# Minibinder mutations against a Paenibacillus DUF4183 protein

The target is a DUF4183 domain-containing protein from Paenibacillus, and the sequence used here may be just one domain of it.

Target sequence: TPGTQGLEGPAGIPGPMGPQGPQGAPGNPGMEGPAGIQGPTGPQGPQGIPGSVIVPEINVLPTTLRYFYVLMSEVNLDDPFVISAGQFTDDDGNQAFQSIMVGPNSSSTVYINGMIQEGRIYTITSEALTLYSPGDVLLAGTPILLEVLYLTVQVVA

The site combines a strand and its flanking loop residues, from Val55 to Pro62, with the stretch from Gly103 to Thr109 and the nonpolar side chains of Leu149, Leu151, Val153 and Val156.

Starting minibinder, 84 residues: GKIILRIDKSLMRQLFYSSRRKEILKILINIFLYEEYKKSYKFTVLSSEVSDDKKYIKVIVKFDDGEIKVLKLKRINDNSIEIE

Computed backbone of the complex, before any changes:
């Protein structure tokens, strides 16, 4: 049988990295605490002769998630208003969520009445969206959309 | 070290040509930092500058300890970005 090396082509394809798992509720500000990060799968492939360079390659797959909520009553935002994850519906109108997909590999945008909102008036955790905007009042029937862009990481083996 | 990210053409277009650049950069840089250091970091993207030839993006990030770092995202082809 042949020895190990005449056909070992370029070393250096990184081992697969597992997708990052959903994290429990990190805050938007500050350094992310330990997330439920999808574990990186395997490190780089075998090292070659000293001086070889292996550059990890990672597949990044986008997913967009949409969380819909319609206010049942007038809400005064002088105090924080909390919408639990389970109160949101999906694109088909089903209450299909147990949590909001947020974490270090995601970006979130909130729309109220179809208008994008500045990040300083809301916070998002895996458990809830909280709105706080003193001086503002939202009417019954106001639609709220939370849109999350989530990038899944897969390491190429 | 360097890491190559394979992304679809839509995400590549948004990265180089759209107003969502900083949003996408934050996520891609977070992925890079985790792969490089195996830790999660909190940071903000202070600025980004796309080169005139649309081949790379220079990004300035600020970590919550105050450290500032310059990163370069280089477009290798239509589906790959190299970060270092």
């Amino acid at each position: 049988t042949p020895g190990t090396q005449g056909l070992e082509g370029p070393a250096g394809i990184p081992g697969p990295m597992g997708p990052q798992g959903p994290q429990g509720a990190p805050g938007n500000p500050g350094m992310e605490g330990p997330a439920g990060i999808q574990g990186p799968t395997g490190p780089q492939g075998p090292q070659g002769i000293p001086g070889s360079v292996i550059v990890p390659e990672i597949n990044v797959l986008p997913t967009t998630l949409r969380y819909f909520y319609v206010l049942m009553s007038e809400v005064n935002l002088d105090d924080p208003f909390v919408i639990s994850a389970g109160q949101f519906t999906d694109d088909d109108g089903n209450q299909a969520f147990q949590s909001i997909m947020v974490g270090p590999n995601s970006s979130s945008t909130v729309y109220i009445n179809g208008m994008i909102q500045e990040g300083r008036i809301y916070t998002i955790t895996s458990e809830a969206l909280t709105l706080y905007s003193p001086g503002d009042v939202l009417l019954a029937g106001t639609p709220i959309l939370l849109e999350v862009l989530y990038l899944t990481v897969q390491v190429v083996a | 070290g360097k890491i190559i990210l394979r992304i679809d053409k839509s995400l590549m277009r948004q990265l180089f040509y759209s107003s969502r650049r900083k949003e996408i950069l934050k996520i891609l840089i977070n992925i890079f930092l985790y792969e490089e250091y195996k830790k999660s970091y909190k940071f903000t993207v202070l600025s980004s500058e796309v080169s005139d030839d649309k081949k790379y993006i220079k990004v300035i990030v600020k970590f919550d300890d105050g450290e500032i770092k310059v990163l370069k995202l280089k477009r290798i082809n239509d589906n790959s970005i190299e970060i270092e």

The binder's first strand pairs with the target through backbone hydrogen bonds, while its second helix lies across target Pro104 to Ser107 and the nonpolar surface nearby. All structures and effects described here are a model's predictions, unverified by experiment.

Each step mutates the template, meaning the best design so far. Mutated residues always belong to the binder, and the partners they touch belong to the target.

## Step 1: Ile4→His and Asn30→Val

Ile4, in the first strand, rests against target Val55 and Glu57, and its backbone hydrogen-bonds to Pro56 and Ile58. Asn30, in the second helix, hydrogen-bonds to Asn105 and the Pro104 backbone. Scoring the pair suggests much poorer binding to the target.

The model cannot place this variant reliably. Valine cannot make the amide's hydrogen bonds and histidine is more polar than isoleucine, so either could contribute.

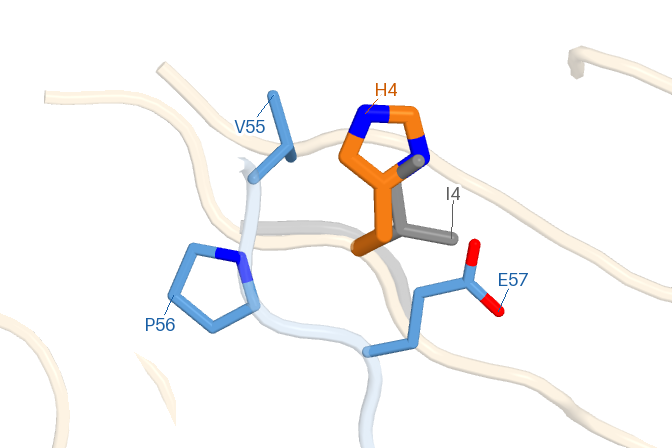
Ile4→His near target Val55, Pro56 and Glu57, laid onto the template's pose, with the old side chain gray, the new one orange and target residues blue. Only one of the repeated predictions is pictured each time, with dashes for its possible hydrogen bonds; a bond that most other predictions lack is treated as absent in the text.

## Step 2: Leu5→Val and Asp8→Met

Leu5 lies against target Ile58 and Val60, and Asp8, in the following loop, meets Pro62. These mutations are likely a major setback.

No dependable pose emerges. The shorter valine may fall short of the hydrophobic surface, but its effect cannot be separated from the loss of aspartate.

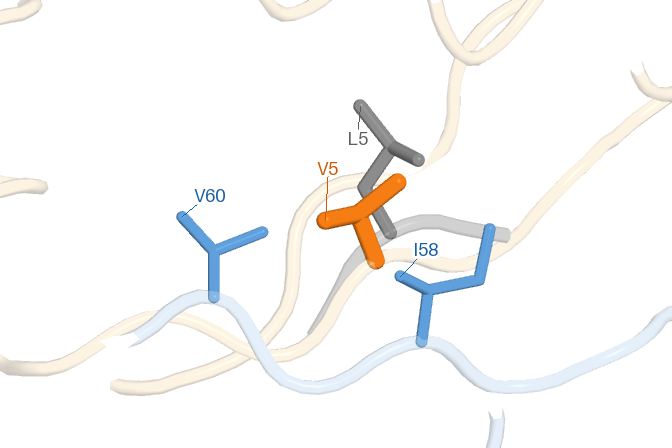
Leu5→Val with target Ile58 and Val60.

## Step 3: Asp64→Glu

Asp64 sits in a loop and only grazes target Met31. Predicted affinity after the mutation stands about level with the template's, and the template is kept.

The pose shifts, and Glu64 finds no lasting partner. Keeping the charge at a peripheral position probably changes little.

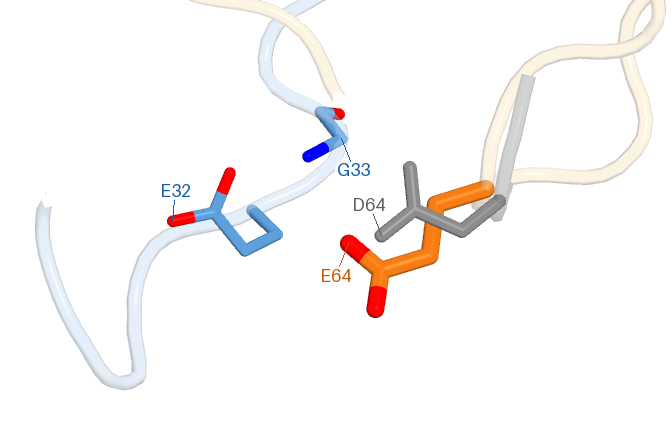
Asp64→Glu near target Glu32 and Gly33, with the old binder laid onto the new pose.

## Step 4: Asn30→Ser

Asn30 sits against target Pro104 and hydrogen-bonds to its backbone and to Asn105. The model suggests that serine leaves affinity lower than before.

Ser30 holds no steady contact. In the shifted pose, binder Leu28 reaches target Val60, but binder Ile31 loses Asn105. Serine is polar yet probably too short to replace the amide, a reading that also fits step 1, where valine lacks both reach and polarity.

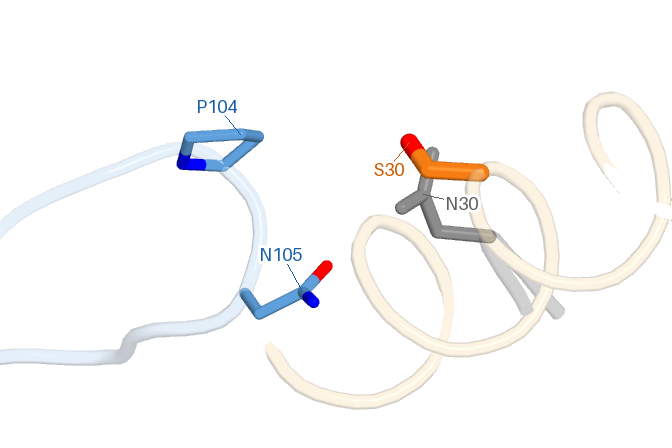
Asn30→Ser with target Pro104 and Asn105.

## Step 5: Glu35→Tyr

Glu35, in the second helix, leans on target Ile58. Scoring the mutation suggests poorer binding.

Tyr35 still touches Ile58, but the binder moves. Its Arg20 gains a salt bridge with target Glu147 and its Ile24 meets Leu149, while its Ile31 loses Asn105. The bulky ring may push the helix into a less favorable seat despite the added contacts.

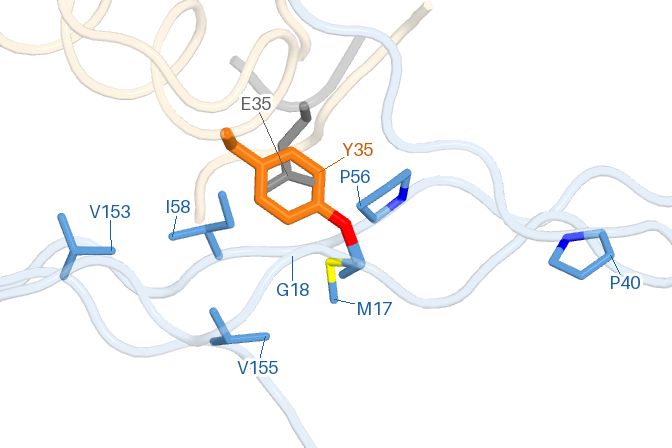
Glu35→Tyr with target Met17, Gly18, Pro40, Pro56, Ile58, Val153 and Val155.

## Step 6: Arg20→Lys, Ile31→Val and Lys42→Gln

In the second helix, Arg20 brushes target Leu149, and Ile31 nestles against Val60, Asn105 and Val153. Lys42, in a loop, forms a salt bridge with target Glu32. The combination is likely a large setback.

The binder's placement becomes uncertain. Trimming Ile31 could leave a gap, and glutamine gives up the salt bridge, but no single cause is isolated.

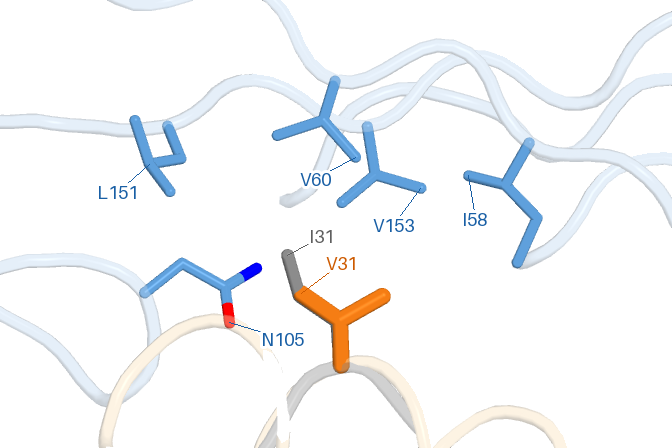
Ile31→Val, laid onto the template's pose, with target Ile58, Val60, Asn105, Leu151 and Val153.

## Step 7: Asp8→Leu and Tyr41→Met

Asp8 touches target Pro62, while Tyr41, in a loop, has no regular partner. Expected affinity after these mutations stands below the template's.

Leu8 keeps the Pro62 contact and Met41 stays unengaged, but the pose shifts and binder Ile31 loses target Asn105. Both variants with a nonpolar residue at position 8 fare worse, hinting that aspartate suits this loop, though each carries another mutation.

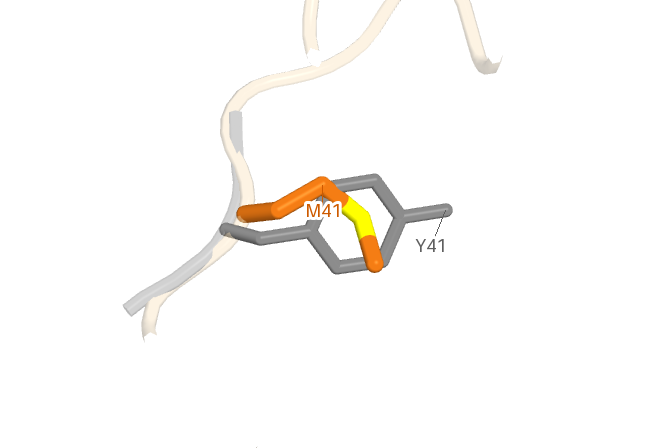
Tyr41→Met, with the old binder laid onto the new pose and no target residue close enough to draw.

## Step 8: Ile4→His, Leu5→Met and Ile24→Phe

Ile4 contacts target Val55 and Glu57, Leu5 contacts Ile58 and Val60, and Ile24, in the second helix, skims Leu149. The model suggests that the trio lowers affinity.

His4 keeps the backbone pairing and Glu57 but loses Val55. Met5 retains leucine's partners, Phe24 settles against Leu149, and binder Leu28 reaches Val60 as the pose shifts. Histidine at position 4 is shared with step 1 and may be unfavorable, although these contacts do not clearly explain the decline.

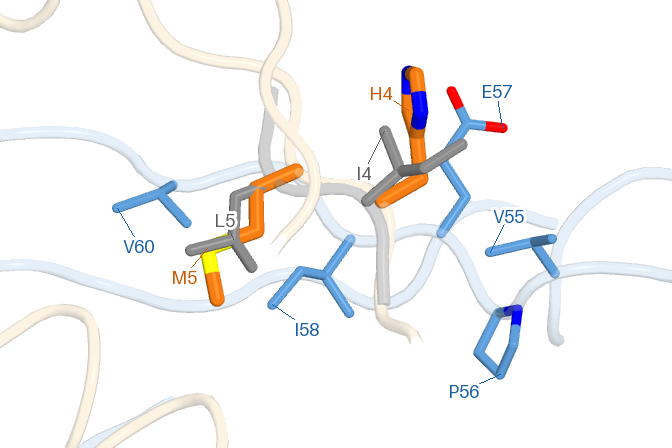
Ile4→His and Leu5→Met with target Val55, Pro56, Glu57, Ile58 and Val60, the old binder laid onto the new pose.

## Step 9: Leu5→Met and Ile27→Met

Leu5 covers target Ile58 and Val60. Ile27, in the second helix, lies against Asn105, Ser106, Ser107 and Leu151. Scoring the pair suggests better binding, and this design becomes the template.

Both methionines keep the old partners, and Met27 also reaches Leu149. The pose shifts, parting binder Ile31 from Val60 and binder Glu35 from Ile58. A longer, flexible side chain plausibly fits the surface between the serines and leucines better, though Met5 may share the credit.

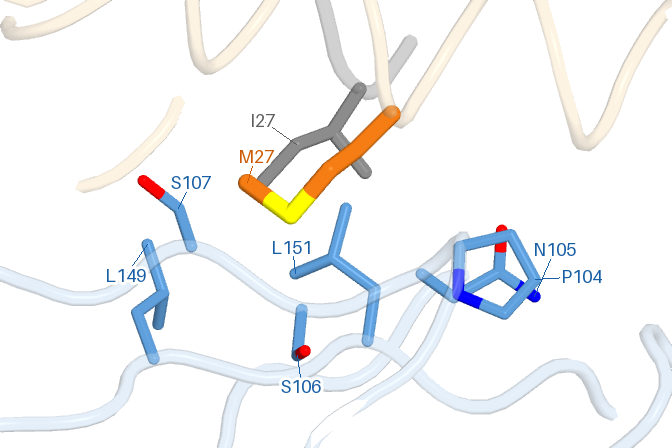
Ile27→Met with target Pro104, Asn105, Ser106, Ser107, Leu149 and Leu151.

## Step 10: Ile3→Leu, Arg6→Asn and Phe32→Tyr

In the first strand, Ile3 touches target Pro56 and Ile58. Arg6 forms a salt bridge with Glu57, contacts Asn59 and Val156, and pairs through its backbone with Ile58 and Val60. Phe32, in the second helix, has no stable contact. The set is likely an improvement, and it is carried forward.

In the adjusted pose, Leu3 keeps the same partners and Tyr32 remains unengaged. Asn6 gives up the salt bridge and Val156, but preserves the backbone pairing and hydrogen-bonds to Glu57 and Asn59. A compact amide may suit these polar neighbors, although the gain belongs to the set as a whole.

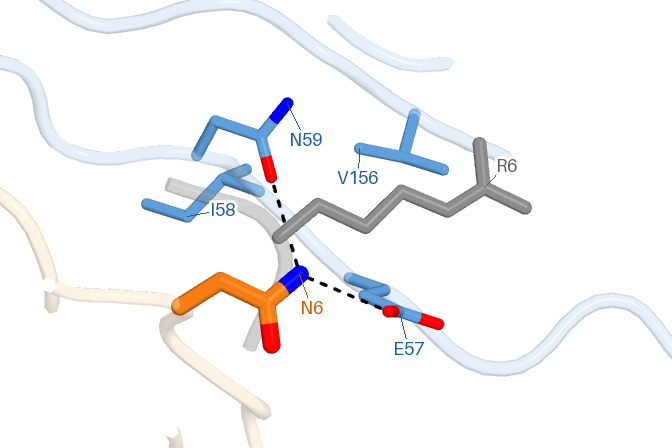
Arg6→Asn with target Glu57, Ile58, Asn59 and Val156.

## Step 11: Leu11→Gln and Ile24→Thr

Leu11, in the first helix, rests on target Leu151, and Ile24 lightly touches Leu149. Predicted affinity after these mutations stands far below the template's.

The model finds no trustworthy arrangement. Both mutations put polar groups opposite leucines, which probably weakens the hydrophobic interface and may also disturb the binder's fold.

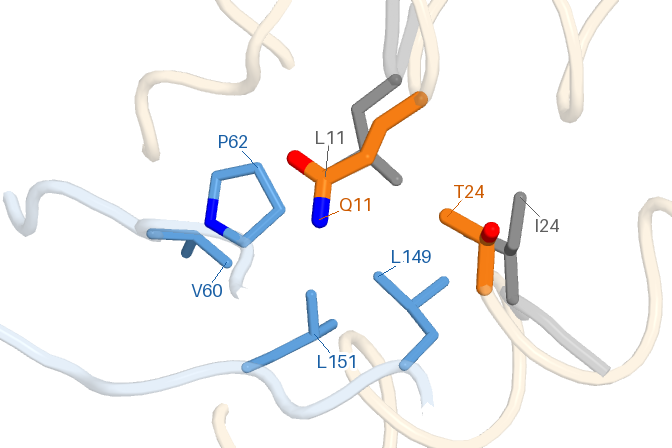
Leu11→Gln and Ile24→Thr, laid onto the template's pose, with target Val60, Pro62, Leu149 and Leu151.

## Step 12: Asp65→Ser

Asp65 is a loop residue without a consistent target partner. The model suggests that serine leaves affinity about where it was, so the template stays.

The pose shifts, but Ser65 is equally unengaged. As at position 64, the side chain seems to matter little to the interface.

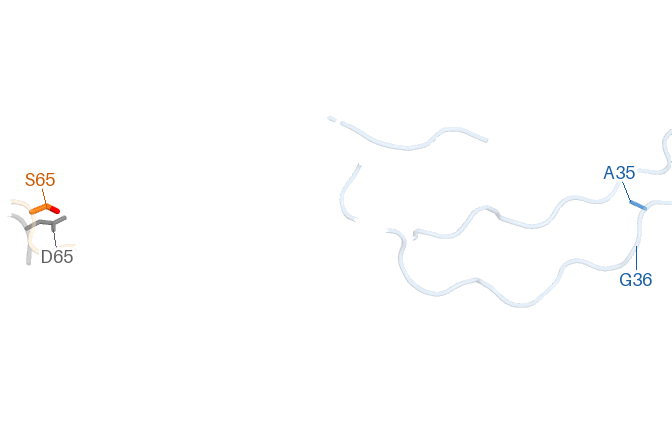
Asp65→Ser near target Ala35 and Gly36.

## Step 13: Ile4→Lys and Tyr41→Ile

Ile4 lies against target Val55 and Glu57, and Tyr41 makes no lasting contact. Scoring the pair suggests essentially unchanged binding, and neither mutation is kept.

Lys4 preserves the backbone pairing and forms a salt bridge with Glu57. It loses Val55, which binder Lys2 picks up in the shifted pose, and Ile41 stays out of contact. These exchanges may cancel, so position 4 apparently need not be nonpolar.

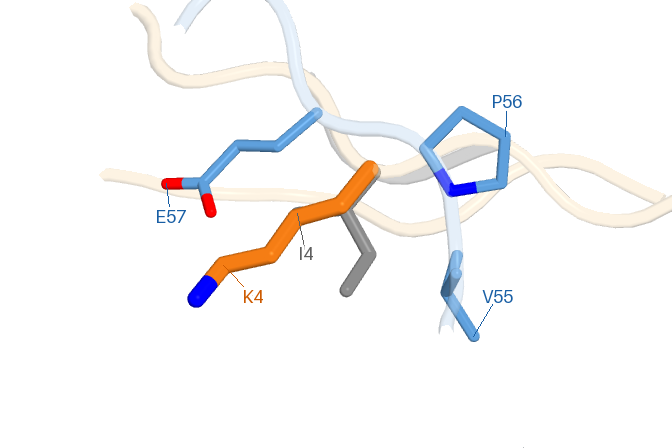
Ile4→Lys with target Val55, Pro56 and Glu57.

## Step 14: Lys26→Arg

Lys26, in the second helix, has no steady hold on the target. Arginine here is likely an improvement, and it joins the template.

Arg26 hydrogen-bonds to the backbone of target Pro104 and Ser106, while binder Glu23 eases away from Ser107 as the pose shifts. The charge is unchanged, so the gain probably comes from the guanidinium group, whose reach and spread of donors suit backbone carbonyls.

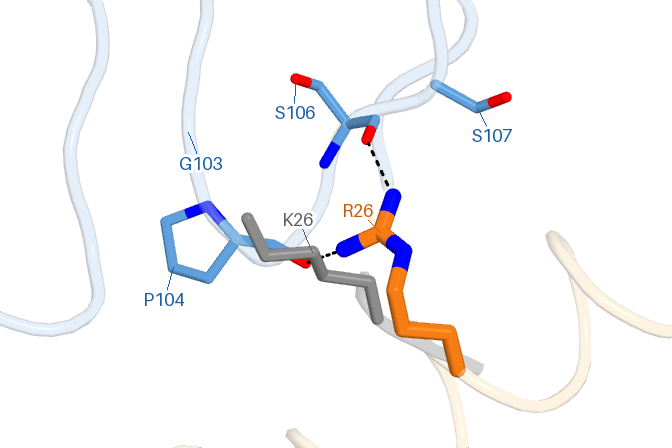
Lys26→Arg with target Gly103, Pro104, Ser106 and Ser107.

## Step 15: Glu23→Leu

Glu23, a helical turn from binder Arg26, now only grazes target Ser107. Computed affinity after the mutation stands below the template's.

The pose shifts, and Leu23 touches Ser107 just as lightly, so the contacts do not explain the loss. Glutamate may simply suit this polar edge better.

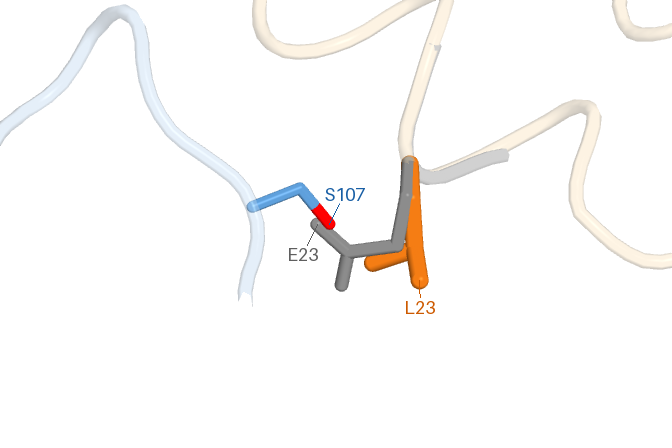
Glu23→Leu with target Ser107, the old binder laid onto the new pose.

## Step 16: Asn6→Tyr, Leu28→Tyr and Tyr34→Arg

Asn6 hydrogen-bonds to target Glu57 and Asn59 from within the paired strand. In the second helix, Leu28 brushes Val60 and Leu151, and Tyr34 has no regular partner. The model suggests that these mutations leave affinity much lower than before.

No reliable complex is predicted. Tyr6 removes the amide, and Tyr28 may crowd the space between helix and target, but their effects cannot be told apart from that of Arg34.

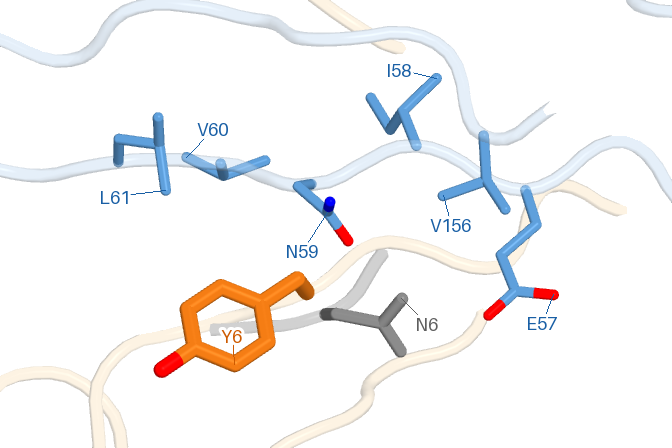
Asn6→Tyr, laid onto the template's pose, with target Glu57, Ile58, Asn59, Val60, Leu61 and Val156.

## Step 17: Lys2→Glu and Ile7→Arg

Lys2 skims target Val55 and Pro56, and Ile7, just past the first strand, sits against Val60. Scoring the pair suggests far poorer binding.

The model cannot settle on a pose. Arg7 would bring charge onto a hydrophobic surface, and Glu2 could repel target Glu57. Either or both may be responsible.

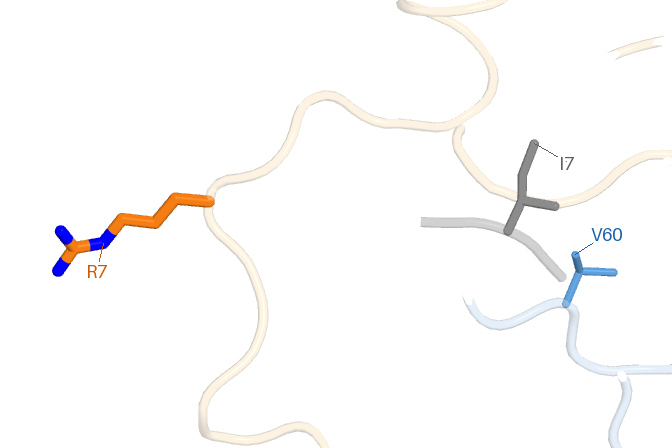
Ile7→Arg with target Val60, laid onto the template's pose.

## The resulting design

The best design is the template from step 14, carrying Ile3→Leu, Leu5→Met, Arg6→Asn, Lys26→Arg, Ile27→Met and Phe32→Tyr. It is predicted to bind far better than the starting design, with a confidently modelled interface.

Final sequence: GKLIMNIDKSLMRQLFYSSRRKEILRMLINIYLYEEYKKSYKFTVLSSEVSDDKKYIKVIVKFDDGEIKVLKLKRINDNSIEIE

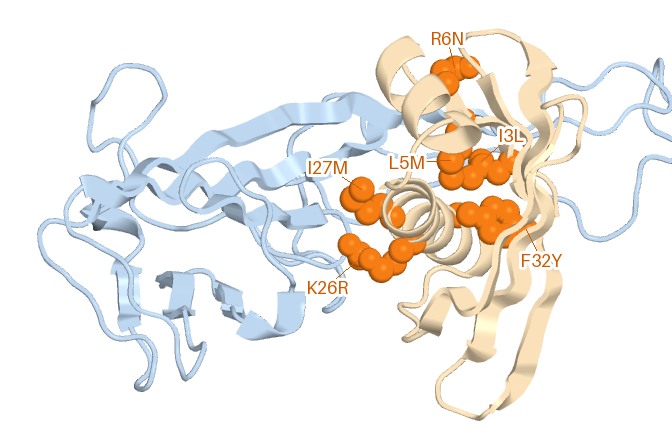
The final complex, with the target pale blue, the binder pale orange and the side chains that differ from the start as orange spheres.

## What this target wants from a binder

The predictions favor a binder strand that pairs with the backbone of target Pro56, Ile58 and Val60. Binder Leu3, Met5 and Ile7 cover these residues with nonpolar side chains, while Asn6 hydrogen-bonds to target Glu57 and Asn59. Position 4 appears to accept isoleucine or lysine.

From the helices, they favor hydrophobic side chains at binder positions 11, 27 and 31, facing target Val60, Leu149, Leu151 and Val153. Alongside these, the target's Pro104 to Ser107 stretch suits hydrogen bonds, supplied in the final model by binder Arg20, Arg26 and Asn30. Arginine at 26 and asparagine at 30 have the clearest support, since each is tested by a single mutation.

The predictions disfavor serine at binder position 30, leucine at 23 and tyrosine at 35. Combined mutations also caution against polar or charged residues at 7 and 11, shorter ones at 5 and 31, nonpolar ones at 8, histidine at 4 and tyrosine at 6 or 28. The changes tried at loop positions 64 and 65 offer no predicted gain.